Side-chain substitutions in a nanobody designed against a DUF3820 family protein

The target was a bacterial DUF3820 family protein.

Target sequence: MSHDTFNPCIESFGDPGELLELATARMPFGKYQGSLLIDLPEPYVVWFANNGFPDGKLGMMLQTVHTIKVNGLEYLFEPLRKWKG

Starting nanobody, numbered sequentially along its chain: QVQLQESGGGLVQAGGSLRLSCTTSGRTSGILAMSWFRQAPGEEREFVGAILVYLGTAYYADSVKGRFTISRDNAKNTFYLQMNSLKTEDTAVYYCAAHRLLRTRRGPEALSYWGQGTQVTVSS

Here is the predicted structure of the unmutated complex.
């Protein structure tokens, strides 16, 4: 059994472009096609968590949305919605 | 690891003003937002307001909107809660919090750090 050395140098959401991209991305398919990812109902996002997220950038963003919702951090995105109006 | 220390609490008369400070230290990279919460005896912790660090955008609970303002020092190690037109209902312990969203090898993680709190008492 190998142990992965945990690297404390972790990439973070550090620039405004990443936040804006996450806050403005839309679901490209399914029941909620066209909805903002951050606006997807939590049960729908939890379904992806239980059954697998899509590959690629959409999947990374949905994982992040899941993390935001389950940690009660959705309120952080309200100012971005007002900015984009 | 992020350490938070609140200060500036105290006793103030209704209608008065008070400024709370939250000083951050330690590993501050990746902090997405700073927020203020409050808790009165026998009540649940209540959201007061937050600021998105990189955008400078603040958001407030309806109960304090127009009376409270969040700002930060140019050095970015301290953020403030300016409380004006204080009411007795504002009496509570005020906590600051920092929120990080990180990309890790296991995927995205959210980490929240809390201060010890500072008492604000508004007398009539």
């Amino acid at each position: 059994m190998s142990h992965d050395t945990f690297n404390p140098c972790i990439e973070s959401f550090g620039d405004p472009g990443e936040l804006l991209e996450l806050a403005t991305a839309r679901m490209p398919f399914g029941k909620y096609q066209g909805s903002l990812l951050i606006d997807l109902p939590e049960p729908y996002v939890v379904w992806f968590a239980n059954n697998g997220f899509p590959d690629g950038k959409l999947g990374m963003m949905l994982q992040t949305v899941h993390t935001i919702k389950v940690n009660g951090l959705e309120y952080l995105f309200e100012p971005l919605r007002k900015w984009k109006g | 690891q992020v350490q938070l220390q609140e200060s500036g609490g105290g006793l103030v008369q209704a209608g008065g003003s008070l400024r709370l400070s939250c000083t951050t230290s330690g590993r501050t990279s990746g902090i997405l937002a700073m927020s203020w919460f409050r808790q009165a005896p026998g009540e649940e912790r209540e959201f007061v307001g937050a600021i998105l660090v990189y955008l400078g955008t603040a958001y407030y609970a309806d109960s304090v909107k127009g009376r409270f303002t969040i700002s930060r020092d140019n050095a970015k190690n301290t953020f403030y809660l300016q409380m004006n037109s204080l009411k007795t209902e504002d009496t509570a312990v005020y906590y600051c919090a920092a929120h990080r969203l990180l990309r890790t090898r296991r995927g995205p993680e959210a980490l929240s750090y809390w201060g010890q709190g500072t008492q604000v008492t508004v007398s009539s």

All structures and effects on binding described here came from computer prediction, and none was measured in a laboratory.

With the starting design as the template, the first variant combined R27F in CDR1 with L101Y in CDR3. Binder R27 had no stable contact, while L101 lay against target F13 and I68 and formed a backbone-to-backbone hydrogen bond with F13. The pair was predicted to be harmful and was dropped. No reliable placement on the target emerged. Tyrosine may have been too bulky for the leucine's site, but its effect could not be separated from that of R27F.

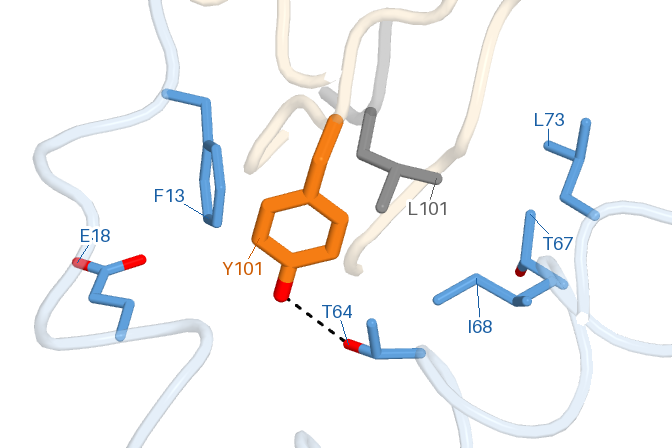
L101Y is shown near target F13, I68 and L73, with the old side chain in gray, the new one in orange and target residues in blue. These views use one predicted model apiece and draw its polar contacts as dashes; the text follows the consensus of the predictions, so the two can differ.

T57I and A58P changed neighboring positions in CDR2, where T57 rested on target P79 and A58 had no lasting partner. Together they were predicted to be harmless, with no gain to carry forward. I57 kept P79 and reached target W83, P58 grazed P79, and binder R103 stopped packing against target E11. Small gains and losses may have canceled out.

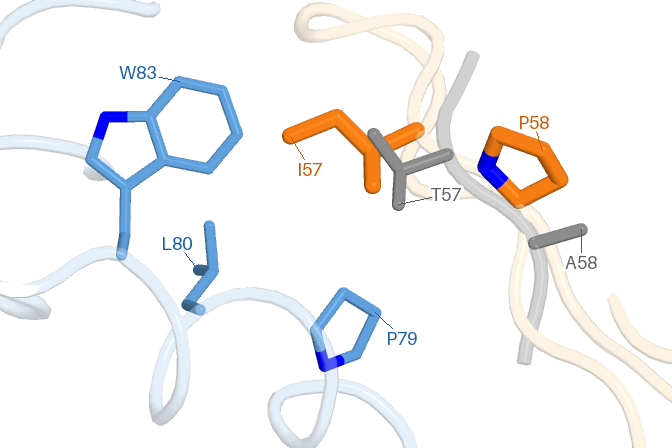
T57I and A58P are shown with target P79, L80 and W83.

In CDR3, P108V replaced a proline that touched Q63 and T64 on a target helix. It was expected neither to help nor to hurt, so the template stayed. Valine kept both partners and added packing and a backbone hydrogen bond to target T67, although these extra contacts brought no evident advantage.

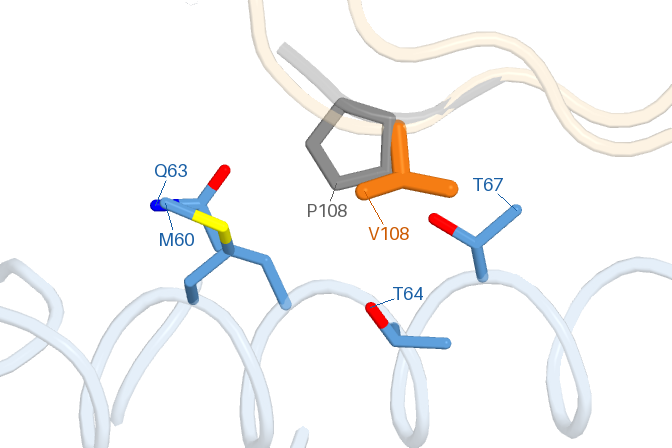
P108V is shown beside target M60, Q63, T64 and T67.

R105M removed the charge from a CDR3 position that had no consistent contact with the target. The substitution was predicted to be neutral and was not kept. Methionine only brushed target C9, probably burying too little surface to matter.

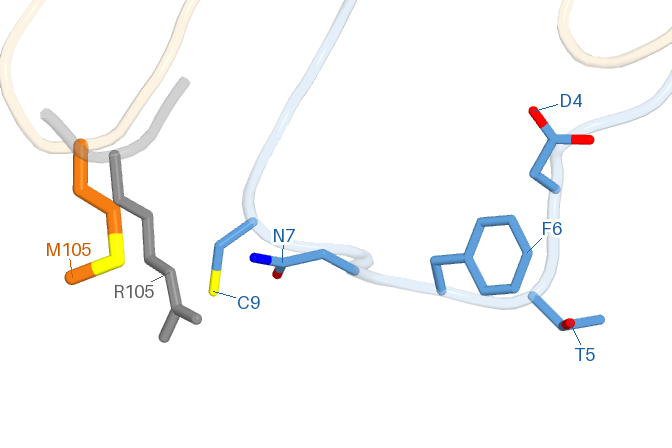
R105M is shown with target D4, T5, F6, N7 and C9.

R105N exchanged the same unengaged arginine for a short polar residue. This too was expected to make little difference, and arginine remained. Asparagine made only glancing contact with target C9. Similar results for charged, hydrophobic and polar side chains suggested that little depended on this position.

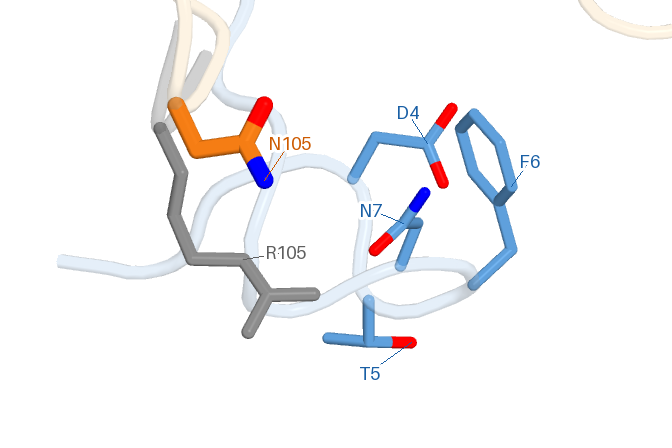
R105N is shown with target D4, T5, F6 and N7.

In CDR1, L32K put lysine in place of a leucine that leaned on target L19. The change was expected to hurt and was discarded. The variant could not be positioned with confidence, so its contacts were unknown. A likely cause was the cost of pulling a charged group out of water and into a hydrophobic contact.

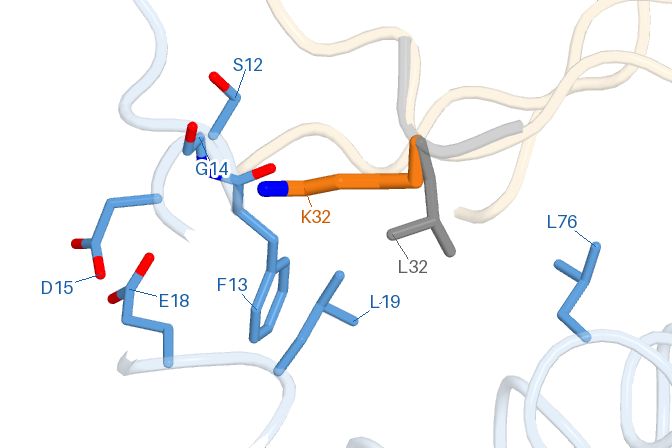
L32K is laid onto the template's pose, near target F13, D15, E18 and L19.

A110G removed the methyl group from a CDR3 alanine that sat against target N71. It was predicted to be harmful, and alanine was retained. There was no dependable bound structure to inspect, but glycine may have both sacrificed a close contact and made the loop more flexible.

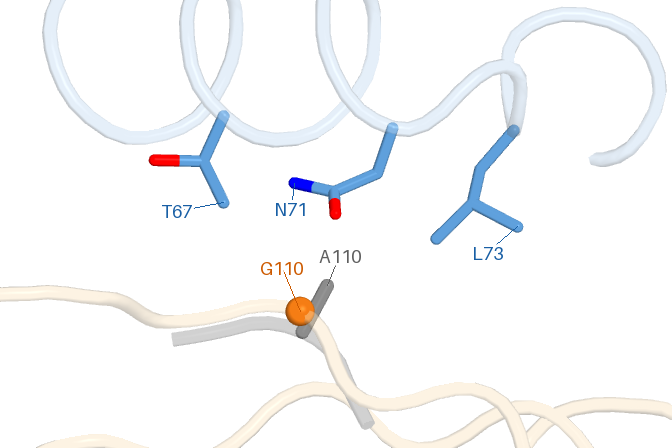
A110G is shown with target T67, N71 and L73.

The next variant, L101S, altered only the CDR3 leucine that contacted target F13 and I68. Serine was expected to hurt and was rejected. The binding arrangement became uncertain. Serine can form the same backbone hydrogen bond as leucine, so the result pointed to a need for the hydrophobic side chain as well.

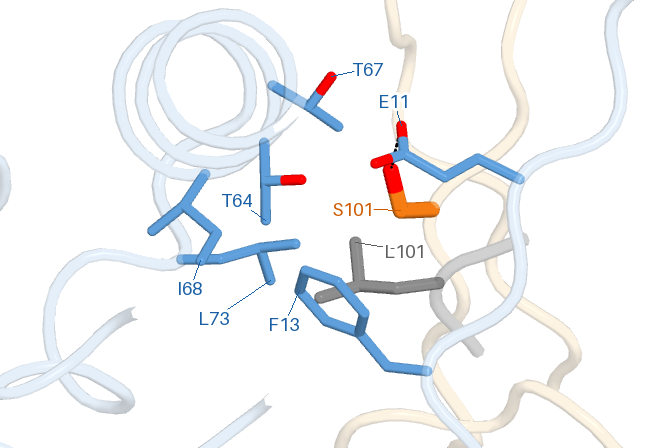
L101S is shown among target F13, T64, T67, I68 and L73.

A50M lengthened a CDR2 residue that had no regular contact with the target. Predicted to be harmless but no better, it was set aside. Methionine reached target Y75 and L76, and binder Y59 also gained Y75. However, binder A33 lost target L76 and binder L55 lost target L80, so the added bulk seemed mainly to redistribute the packing.

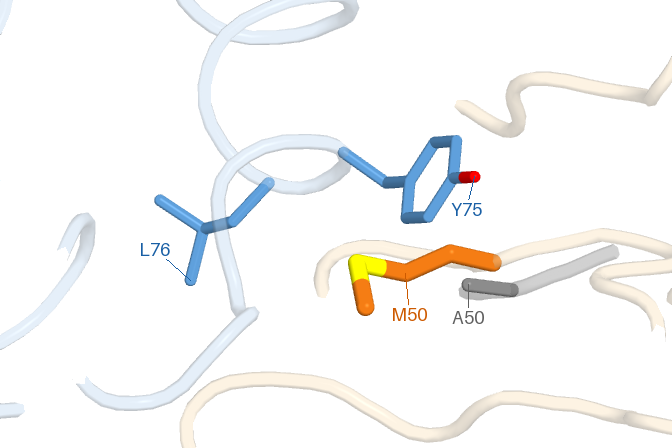
A50M is shown beside target Y75 and L76.

P108I revisited the CDR3 proline next to target Q63 and T64. Its effect was predicted to be neutral, leaving the template unchanged. Isoleucine spanned target M60, Q63, T64 and T67 and made a backbone hydrogen bond to T67. The site appeared to have room for a larger branched residue, though the contacts did not explain the lack of benefit.

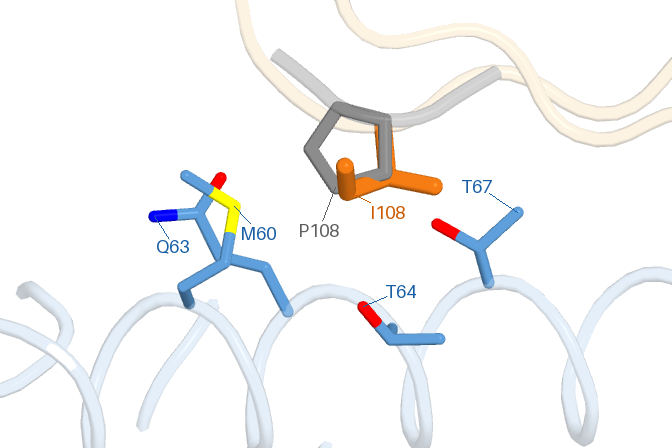
P108I is shown with target M60, Q63, T64 and T67.

R106W placed a large aromatic group in CDR3, replacing an arginine without a stable target partner. It was expected to leave binding about the same and was not adopted. Tryptophan settled against target F6 and P8, and binder Y59 picked up target Y75. The target's N-terminal stretch may have been too mobile for packing there to pay off.

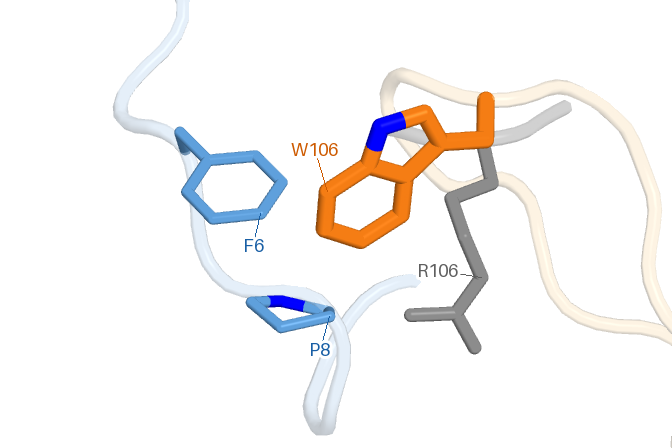
R106W is shown beside target F6 and P8.

Y54K and T57A were made together in CDR2. Y54 had covered target G14 and P16, and T57 had touched target P79. The pair was predicted to be helpful and became the new template. K54 formed a salt bridge with target D15 while still lying against P16, and A57 kept P79. Packing was lost between binder L55 and target L80, and between binder R103 and target E11. Lysine plausibly suited this spot because its hydrocarbon stem could rest on proline while its tip met aspartate. Neither substitution was tried alone, however, so the credit belonged to the pair.

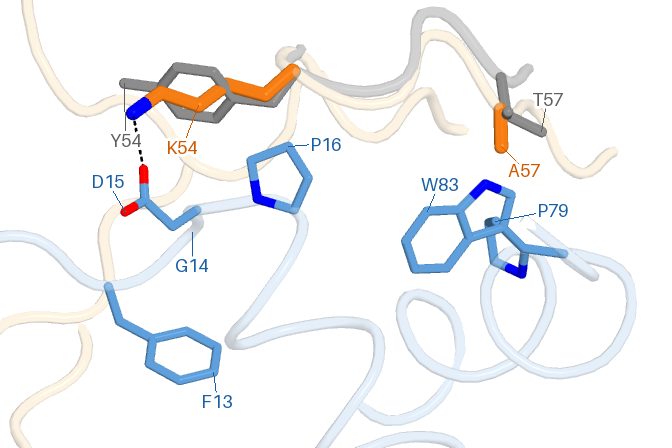
Y54K and T57A are shown with target G14, D15, P16, P79 and W83.

P108V was then made in this template, where the CDR3 proline already touched target Q63, T64 and T67 and had a backbone hydrogen bond to T67. This time valine was expected to help, and it was carried forward. Its partners matched the proline's, while binder R103 shifted its packing from target F13 to M60. Replacing the rigid ring may have let the loop settle differently, but the contacts did not clearly explain why the same substitution had been neutral before. Its value apparently depended on the rest of the binder.

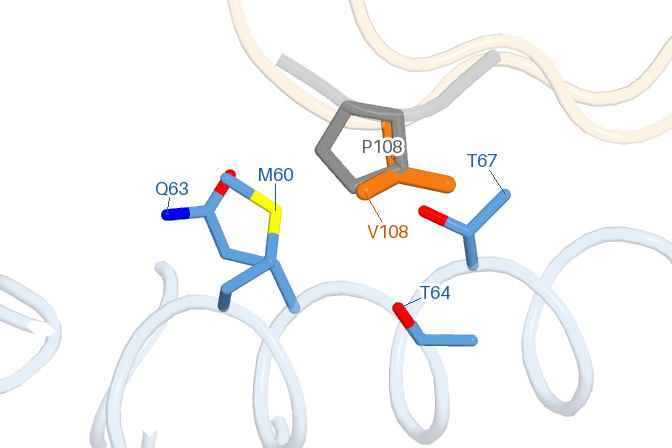
P108V is shown against target M60, Q63, T64 and T67.

A33K in CDR1 was paired with L102E in CDR3. A33 had contacted target L76, and L102 had lain across target I10 and S12. This variant was predicted to be very harmful, and both substitutions were dropped. No trustworthy complex was obtained. Each change put a charge where a nonpolar side chain had met a hydrophobic target residue, so either or both could have been responsible.

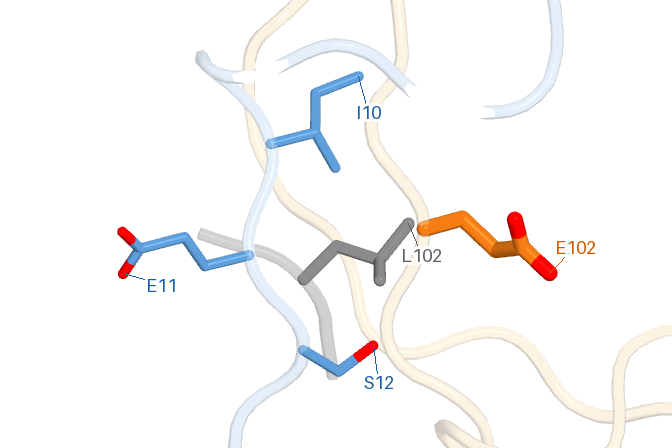
L102E is laid onto the template's pose, beside target I10, E11 and S12.

L101I swapped the CDR3 leucine on target F13 and I68 for its isomer. The substitution was predicted to be helpful and joined the template. Isoleucine preserved both contacts and the backbone hydrogen bond with F13, while binder L32 lost target L19 and binder V108 lost target T64. The contacts alone did not account for the gain. Because isoleucine branches closer to the backbone, it may have favored an extended loop conformation while keeping the size and hydrophobicity that serine and tyrosine had altered.

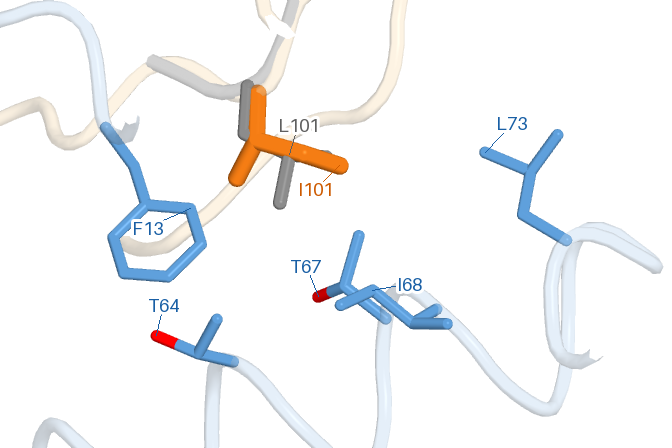
L101I is shown among target F13, T64, T67, I68 and L73.

In CDR2, L55Y replaced a leucine that by now nestled among target P16, L19 and W83. Tyrosine was expected to hurt, so leucine stayed. Y55 kept L19 and W83 and hydrogen-bonded to W83, but lost P16. Elsewhere, binder L52 and K54 gained packing on target L76 and D15, respectively, and binder T104 lost target I10. The flat, longer ring probably fitted this hydrophobic patch less well, and the new hydrogen bond did not appear to compensate.

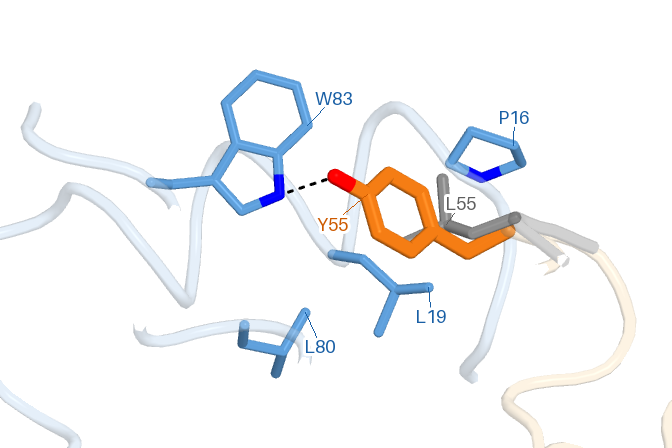
L55Y is shown with target P16, L19, L80 and W83.

R103Y changed a CDR3 arginine that formed a salt bridge with target E18, touched target M60 and paired its backbone with that of target E11. The exchange was predicted to be harmless, without an advantage, and was not kept. Tyrosine retained the backbone hydrogen bond and lay against E11, F13 and M60 of the target. Binder L52 gained target L76, while binder T104 lost target I10. Broader aromatic packing may have offset the missing salt bridge.

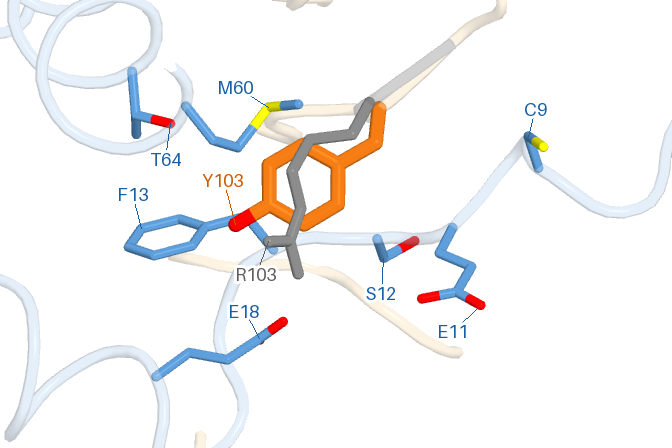
R103Y is shown with target E11, F13, E18 and M60.

The best design overall carried Y54K, T57A, L101I and P108V. Together these were expected to help greatly relative to the starting nanobody, although the interface was predicted with only moderate confidence.

Its sequence was: QVQLQESGGGLVQAGGSLRLSCTTSGRTSGILAMSWFRQAPGEEREFVGAILVKLGAAYYADSVKGRFTISRDNAKNTFYLQMNSLKTEDTAVYYCAAHRILRTRRGVEALSYWGQGTQVTVSS

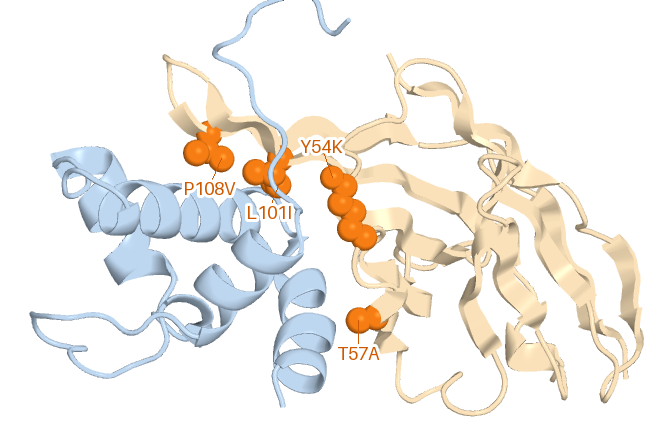
The whole complex is shown with the target in pale blue, the binder in pale orange and the side chains from Y54K, T57A, L101I and P108V as orange spheres.

The predictions favored a binder whose CDR3 ran along the target's I10 to F13 loop, with backbone hydrogen bonds from binder positions 101 and 103. Position 101 did best with a medium-sized branched hydrophobic residue, especially isoleucine, against target F13 and I68. Binder L102 covered target I10 and S12, and position 103 accepted arginine or tyrosine. Along the neighboring target helix, alanine was preferred to glycine at binder position 110, and valine was preferred at 108 once K54 and A57 were present.

Outside CDR3, the favored combination was lysine at 54, beside target D15 and P16, with alanine at 57. Leucine at 55 suited target P16, L19 and W83, while binder A33, F47, L52 and Y59 lined the helical surface from target Y75 to L80.

The predictions argued against lysine at binder position 32, serine at 101, tyrosine at 55 and glycine at 110. Charges at 33 and 102 and tyrosine at 101 were also suspect, though they appeared only in paired substitutions. Extra contacts from positions 50, 105 and 106 brought no predicted gain, so side chains that fitted the existing interface appeared to matter more than a larger footprint.